The target was a STAS/SEC14 domain-containing protein from Owenweeksia hongkongensis, possibly just one domain of it. The site was a surface of helices with neighbouring strands and loops, and the binder was a helical minibinder of 76 residues.

Target sequence: MKHVFRILPEHKLIIELCGSSFGLDDYIEFKKREITHPDFNPEYDILSDLRCSNFTVPAKDVHKMVTFFKESIRLDIDRKGCLLTLEPLQTAYSMLFEKHMTDSIVTWKVCTTEVEALSWLHYPLSLTKLEEILEELKSESLM

Starting binder: MSIRELYRRPLYRIARDALQNDPRFTAEELASLLESFDEFLDSLENGSDTDPSARRLLRRWRRLAREEAAAEEEEE

Predicted starting complex, target first:
Amino acid sequence: MKHVFRILPEHKLIIELCGSSFGLDDYIEFKKREITHPDFNPEYDILSDLRCSNFTVPAKDVHKMVTFFKESIRLDIDRKGCLLTLEPLQTAYSMLFEKHMTDSIVTWKVCTTEVEALSWLHYPLSLTKLEEILEELKSESLM
Amino acid sequence: MSIRELYRRPLYRIARDALQNDPRFTAEELASLLESFDEFLDSLENGSDTDPSARRLLRRWRRLAREEAAAEEEEE
């Protein structure tokens, strides 16, 4: 599975489906594709689905991911991010990432269900619509 | 092993590696991270009575904890 995303201007939301291998270089390449997308807007909230990812990044490199994010996306407007996890390791890395982001204007939350993620983001779209988009992204990730 | 132990081991290892190699990560932040994890797990357990997804996740994690315990008893 490769990393794929959908930018939804009508919902002011970016949905990311993270691929099966998650390293530092993979993250940077993915974010560059996203940031350069014509519909990209740094003011949109983010839902990052990590449930299919096997993290290969050393814990010490989480800081480098955080630094790249902060240097690449500069905002004066608060926004929310959600890290959707299933496995213990995914959750641990996400919580470490969240702790490193406490001095940024993006407020992250680690969520383990789609309902929890939507609740955190104030339901920018329905659960049914989210699941449709994630299914489409999963198909796209396998191409 | 318990779900709490299943999570605290890898979380502690990851956070200790960060503490040794990330100048912005402190022992106070490690303690805060472990506390946040305990709160997260308590919330998941409390929510499992009313949330089928939380209940399925807890069953999955309990299974993983048992498998990890069995693997530790098997010597390579």

All structures and outcomes were computed by a model, not measured. Each mutant was compared with the parent sequence, meaning the best design up to that point. The starting binder had no reliable docked position.

## Mutant 1: helices 1 and 2

With Leu6Phe/Tyr7Phe/Asn21Gly/Phe40Tyr installed, the binder was predicted to be about equivalent to the parent sequence. Neither docked convincingly, so there were no contacts to interpret. The swaps were dropped.

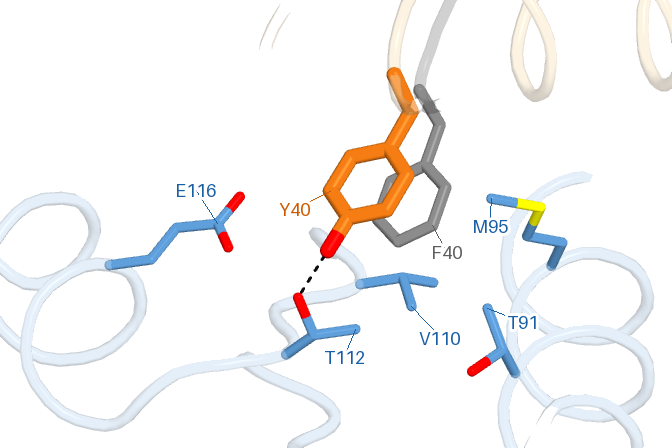
Phe40Tyr with target Thr91, Met95, Val110, Thr112 and Glu116, showing the old side chain in gray, the new in orange and target residues in blue. Each close-up shows one of several predicted models, with close polar atoms joined by dashes; only those that persist from model to model count as bonds in the text.

## Mutant 2: position 60

Given Arg60Leu, the binder was expected to bind no differently. Replacing a positive charge on helix 3 with a hydrophobic side chain left its placement uncertain, and Arg60 stayed.

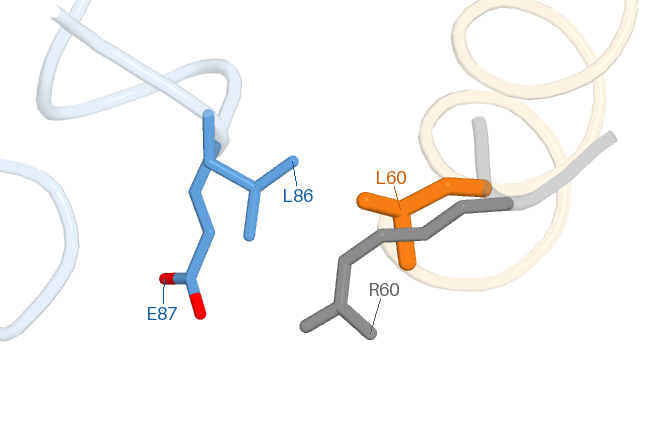
Arg60Leu with target Leu86 and Glu87.

## Mutant 3: positions 37 and 40

In the Phe37Leu/Phe40Tyr mutant, predicted binding was far stronger, and a credible complex appeared. On helix 2, Leu37 rested against target Met95. Tyr40 hydrogen-bonded to target Thr85 and Thr91 and packed among Thr91, Met95, Val110, Cys111 and Thr112.

A tyrosine's ring and hydroxyl plausibly suited this partly polar patch. Yet Phe40Tyr had brought no gain amid the other swaps of mutant 1, and neither swap was tested alone. Both were carried forward.

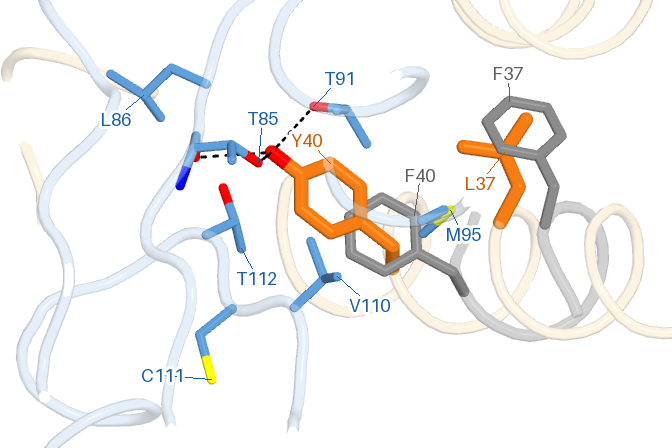
Phe37Leu/Phe40Tyr with target Thr85, Thr91, Met95, Val110 and Thr112 among the residues drawn.

## Mutant 4: helix 1, a loop and helix 3

Arg13Leu/Ile14Trp/Asp22Thr/Ala54Leu was modelled as much looser, with no dependable placement, and was discarded. Binder Ile14 had nestled against target Ala59, Ala92 and Tyr93, whereas the other swapped residues made faint contact at most. A bulky tryptophan may have overfilled that space, though its effect was not isolated.

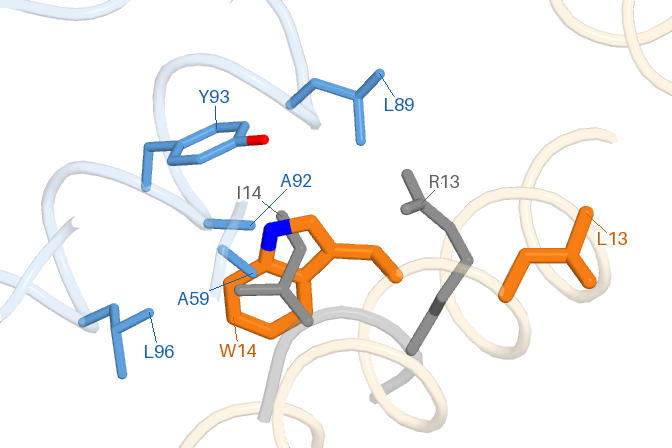
Arg13Leu/Ile14Trp with target Ala59, Leu89, Ala92, Tyr93 and Leu96.

## Mutant 5: position 39

For Glu39Arg, the model expected binding to hold. Neither side chain on helix 2 consistently reached the target, which probably explained why reversing the charge mattered little. A hydrogen bond from binder Ser43 to target Glu116 disappeared without evident cost. Glu39 remained.

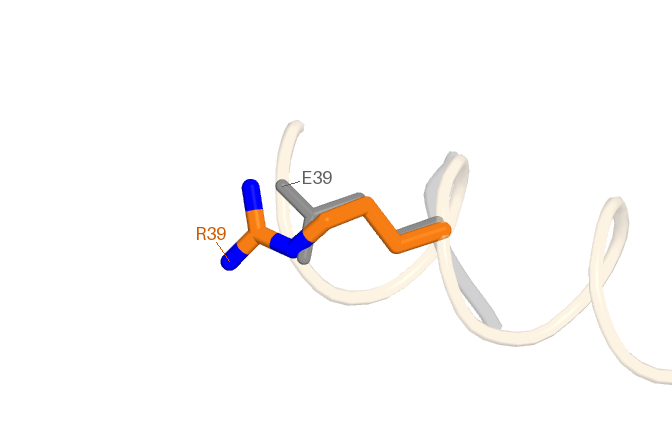
Glu39Arg, with no target residue near enough to draw.

## Mutant 6: position 11

With Leu11Tyr installed, the predicted binder was far inferior and no longer docked reliably. Leu11, on helix 1, had packed against target Ala92. An alanine lets a neighbouring helix approach closely, so a long, rigid ring with a polar tip probably did not fit. Leucine was retained.

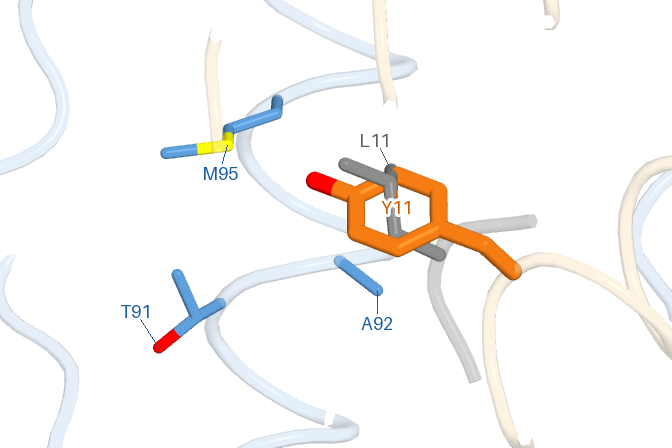
Leu11Tyr with target Thr91, Ala92 and Met95.

## Mutant 7: position 54

Given Ala54Val, the binder was expected to bind better. The alanine on helix 3 had made no lasting contact, while valine grazed target Leu86, Thr112 and Thr113. Elsewhere, binder Ala18 met target Leu96, binder Arg24 formed a salt bridge with target Asp103, and binder Phe25 moved from target Leu96 to Lys99. The benefit may therefore have come from a resettling of the interface as well as the added bulk. Val54 joined the parent sequence.

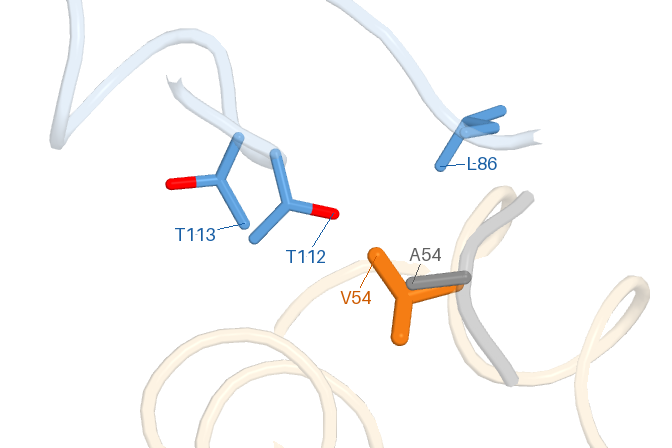
Ala54Val with target Leu86, Thr112 and Thr113.

## Mutant 8: helices 1 and 3 and the loops

In the Tyr7Ile/Asp22Glu/Asp51Ser/Leu57Gln mutant, modelled binding was stronger. Binder Leu57 had simply packed against target Leu86, but Gln57 hydrogen-bonded to Thr112 and to the backbones of Leu86 and Thr112. Its amide seemed well suited to these exposed polar groups. The longer Glu22 turned a faint touch on target His100 into a hydrogen bond and also packed against His63.

Ile7 kept only target Pro88, giving up the tyrosine's wider packing and its hydrogen bond to the Leu86 backbone. Ser51 traded packing on target Thr113 for a light touch on Val115. The contacts gained elsewhere in mutant 7 reverted, while binder Leu6 reached target Pro88 and binder Leu33 reached Leu96. No single swap could be credited, and all four were kept.

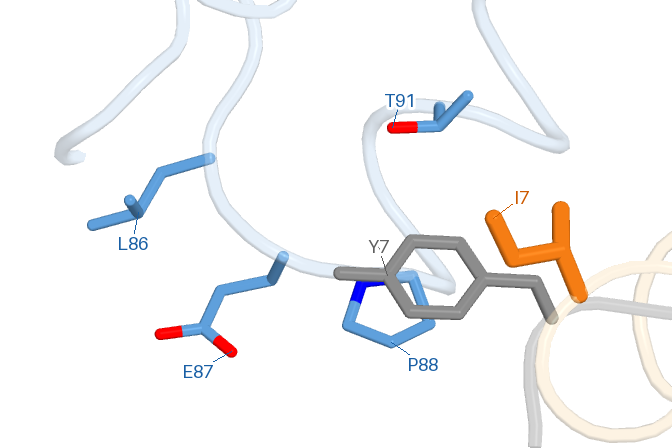
Tyr7Ile with target Leu86, Glu87, Pro88 and Thr91.

## Mutant 9: position 61

Trp61Leu was predicted to be far looser, and its placement became uncertain. On helix 3, Trp61 had hydrogen-bonded to the backbone of target Leu86 while packing against Pro88 and Thr112. Leucine has neither the indole NH nor the broad ring, and either loss could have mattered. Trp61 stayed.

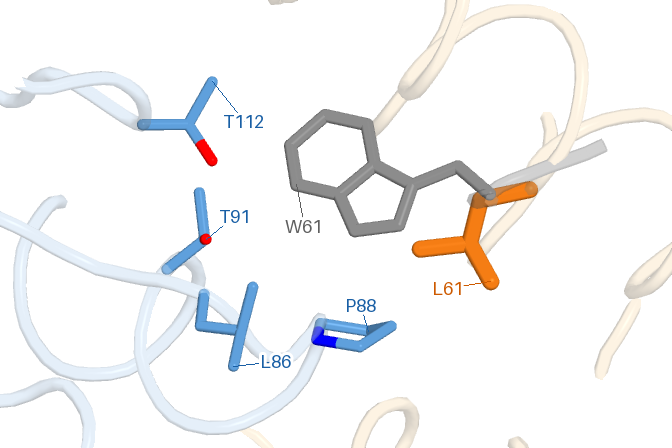
Trp61Leu laid onto the earlier design's pose, with target Leu86, Pro88, Thr91 and Thr112.

## Mutant 10: positions 11 and 32

For Leu11Ala/Ser32Ala, the model expected binding to fall sharply, and it found no trustworthy complex. Binder Leu11 had covered target Ala92 and Met95, and Ser32 on helix 2 had hydrogen-bonded to target Lys99. The alanines removed hydrophobic bulk and a hydroxyl together, so the loss could not be apportioned. Neither was kept.

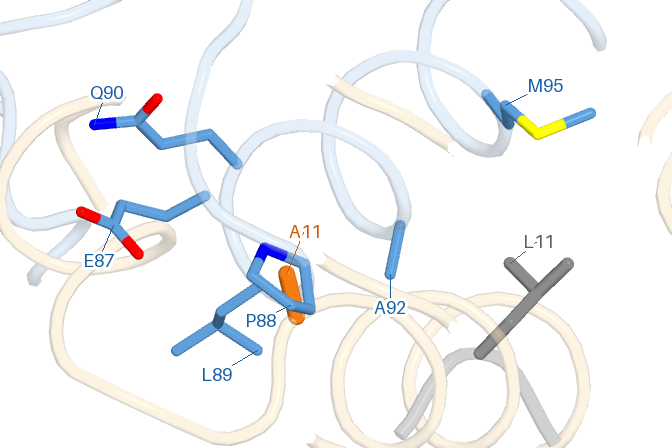
Leu11Ala laid onto the earlier design's pose, with target residues including Pro88, Ala92 and Met95.

## Mutant 11: all three helices

With Asn21Gln/Leu33Asn/Gln57Tyr/Trp61Gln installed, the binder was predicted to be far inferior and lacked a settled position. Binder Asn21 had lain against target Lys60, and Leu33 against Met95 and Leu96, a hydrophobic patch unlikely to welcome asparagine. Gln57 and Trp61, which both bonded to the target's Leu86 backbone, were replaced too. Any of these could have contributed, and the set was dropped.

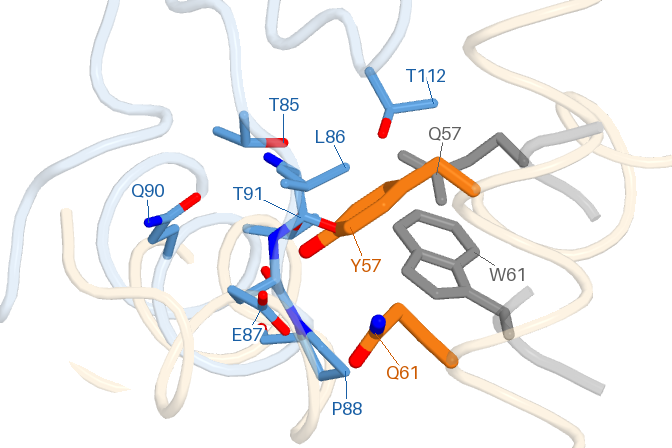
Gln57Tyr/Trp61Gln laid onto the earlier design's pose, with target residues including Leu86, Pro88 and Thr112.

## Mutant 12: positions 18 and 60

Given Ala18Gln/Arg60Tyr, the binder was expected to bind much worse. Tyr60 still packed against target Leu86 but lost arginine's bond to its backbone, and a hydrogen bond replaced the salt bridge to Glu87. On helix 1, Gln18 brushed target Ala59 and His63, where alanine had brushed only Ala59.

Nearby, binder Ile14 lost target Ala92 and Leu96, hinting that the larger glutamine had nudged helix 1 away. Binder Gln57 also lost its bond to the target's Thr112 backbone. The parent sequence stood.

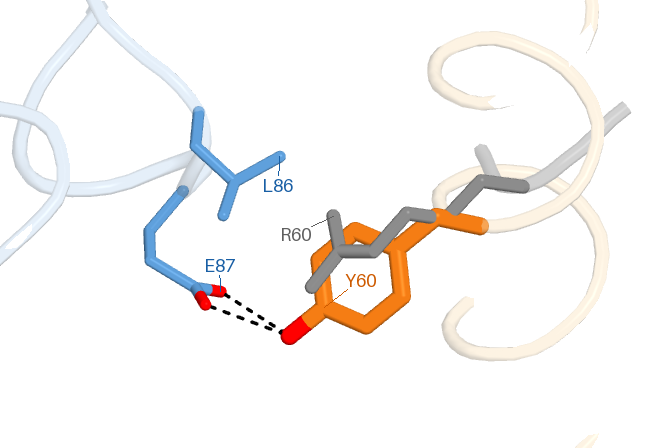
Arg60Tyr with target Leu86 and Glu87.

## Mutant 13: positions 29 and 40

In the Glu29Arg/Tyr40His mutant, computed binding was far weaker. Binder Tyr40 had by then been hydrogen-bonding to target Glu116 and the Thr112 backbone, whereas the shorter histidine only skimmed these and Val110. Binder Glu29 had packed against target Lys99, but Arg29 merely grazed Lys99 and Thr102, perhaps repelled by the like charge. The hydrogen bond to Lys99 passed from binder Ser32 to Ser36. Either swap might have been responsible, and both were rejected.

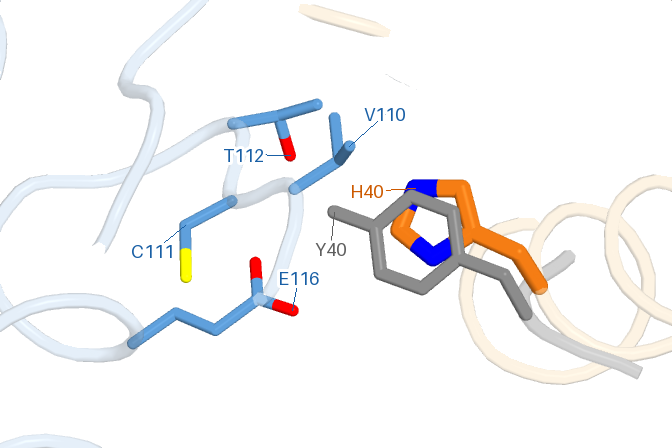
Tyr40His with target Val110, Cys111, Thr112 and Glu116.

## Mutant 14: position 17

Asp17Glu was modelled as tighter than the parent sequence. On helix 1, aspartate had only just reached target Ala59 and Lys60, while glutamate packed against both. The extra methylene probably supplied reach while keeping a negative charge near the lysine, although no salt bridge appeared. Glu17 was carried forward.

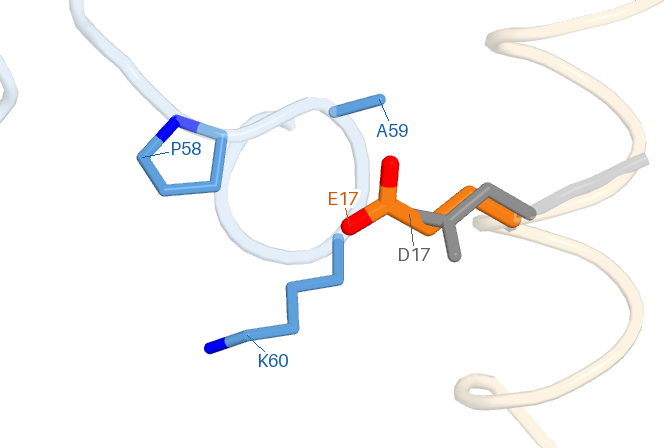
Asp17Glu with target Pro58, Ala59 and Lys60.

## Mutant 15: position 60

For Arg60Tyr alone, the model expected binding to hold. Tyrosine packed against target Leu86 and Glu87, exchanging the Glu87 salt bridge for a hydrogen bond. Binder Tyr40 gained contact with target Thr112 as Gln57 lost a bond to it. This tolerance pointed to Ala18Gln, or the combination, as the problem in mutant 12, though the parent sequence had since changed. Arg60 stayed.

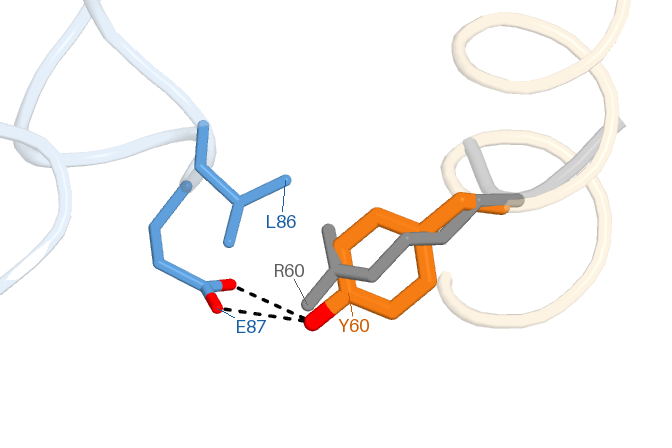
Arg60Tyr with target Leu86 and Glu87.

## Mutant 16: positions 11 and 13

With Leu11Gly/Arg13Lys installed, the predicted binder was far inferior, with no reliable docking, and was discarded. Binder Arg13 had scarcely touched target Leu89, and lysine preserved its charge. Glycine was the likelier cause, since it removed the packing on target Ala92 and Met95 and tends to destabilize helices.

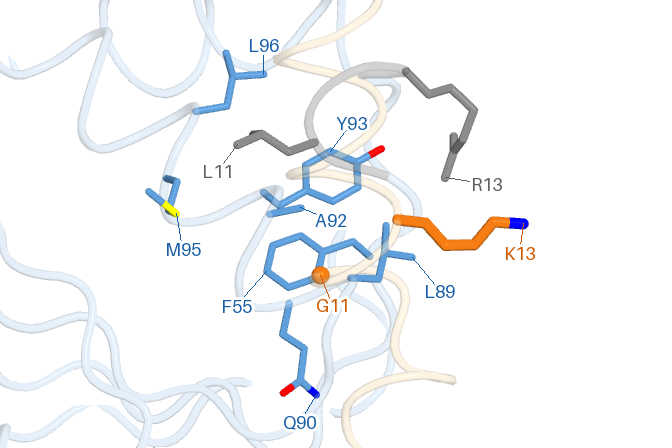
Leu11Gly/Arg13Lys laid onto the earlier design's pose, with target residues including Leu89, Ala92 and Met95.

## What the target wanted

The best design was mutant 14, which carried Tyr7Ile/Asp17Glu/Asp22Glu/Phe37Leu/Phe40Tyr/Asp51Ser/Ala54Val/Leu57Gln. It had a confidently modelled interface and was predicted to bind far better than the starting binder.

Final binder: MSIRELIRRPLYRIAREALQNEPRFTAEELASLLESLDEYLDSLENGSDTSPSVRRQLRRWRRLAREEAAAEEEEE

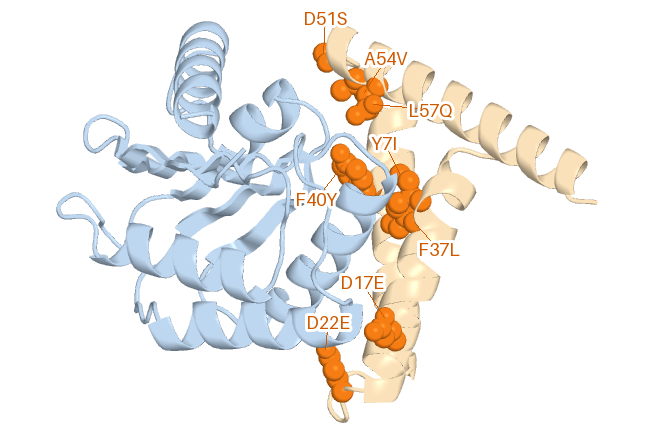
The final complex, with the target in pale blue, the binder in pale orange and side chains that differ from the start as orange spheres.

The predictions favored a hydrophobic centre of medium-sized side chains, with binder Leu11, Ile14, Leu33 and Leu37 covering the target helix around Ala92, Met95 and Leu96. Binder Leu6, Ile7 and Leu64 surrounded target Pro88.

Beside this centre, they favored residues that both packed and hydrogen-bonded: binder Trp61 and Gln57 at the target's Leu86 backbone and Thr112, and Tyr40 at Thr112 and Glu116. Valine was preferred to alanine at binder position 54. At the rim, binder glutamates 17, 22 and 29 met target Lys60, the His63 and His100 pair, and Lys99, respectively. Position 60 accepted arginine or tyrosine, and position 39 tolerated a charge reversal.

The clearest swaps to avoid were Leu11Tyr and Trp61Leu. On evidence from combined swaps only, the predictions also disfavored shrinking binder residue 11 or 40, enlarging 14 or 18, making 33 polar, and placing a positive charge at 29.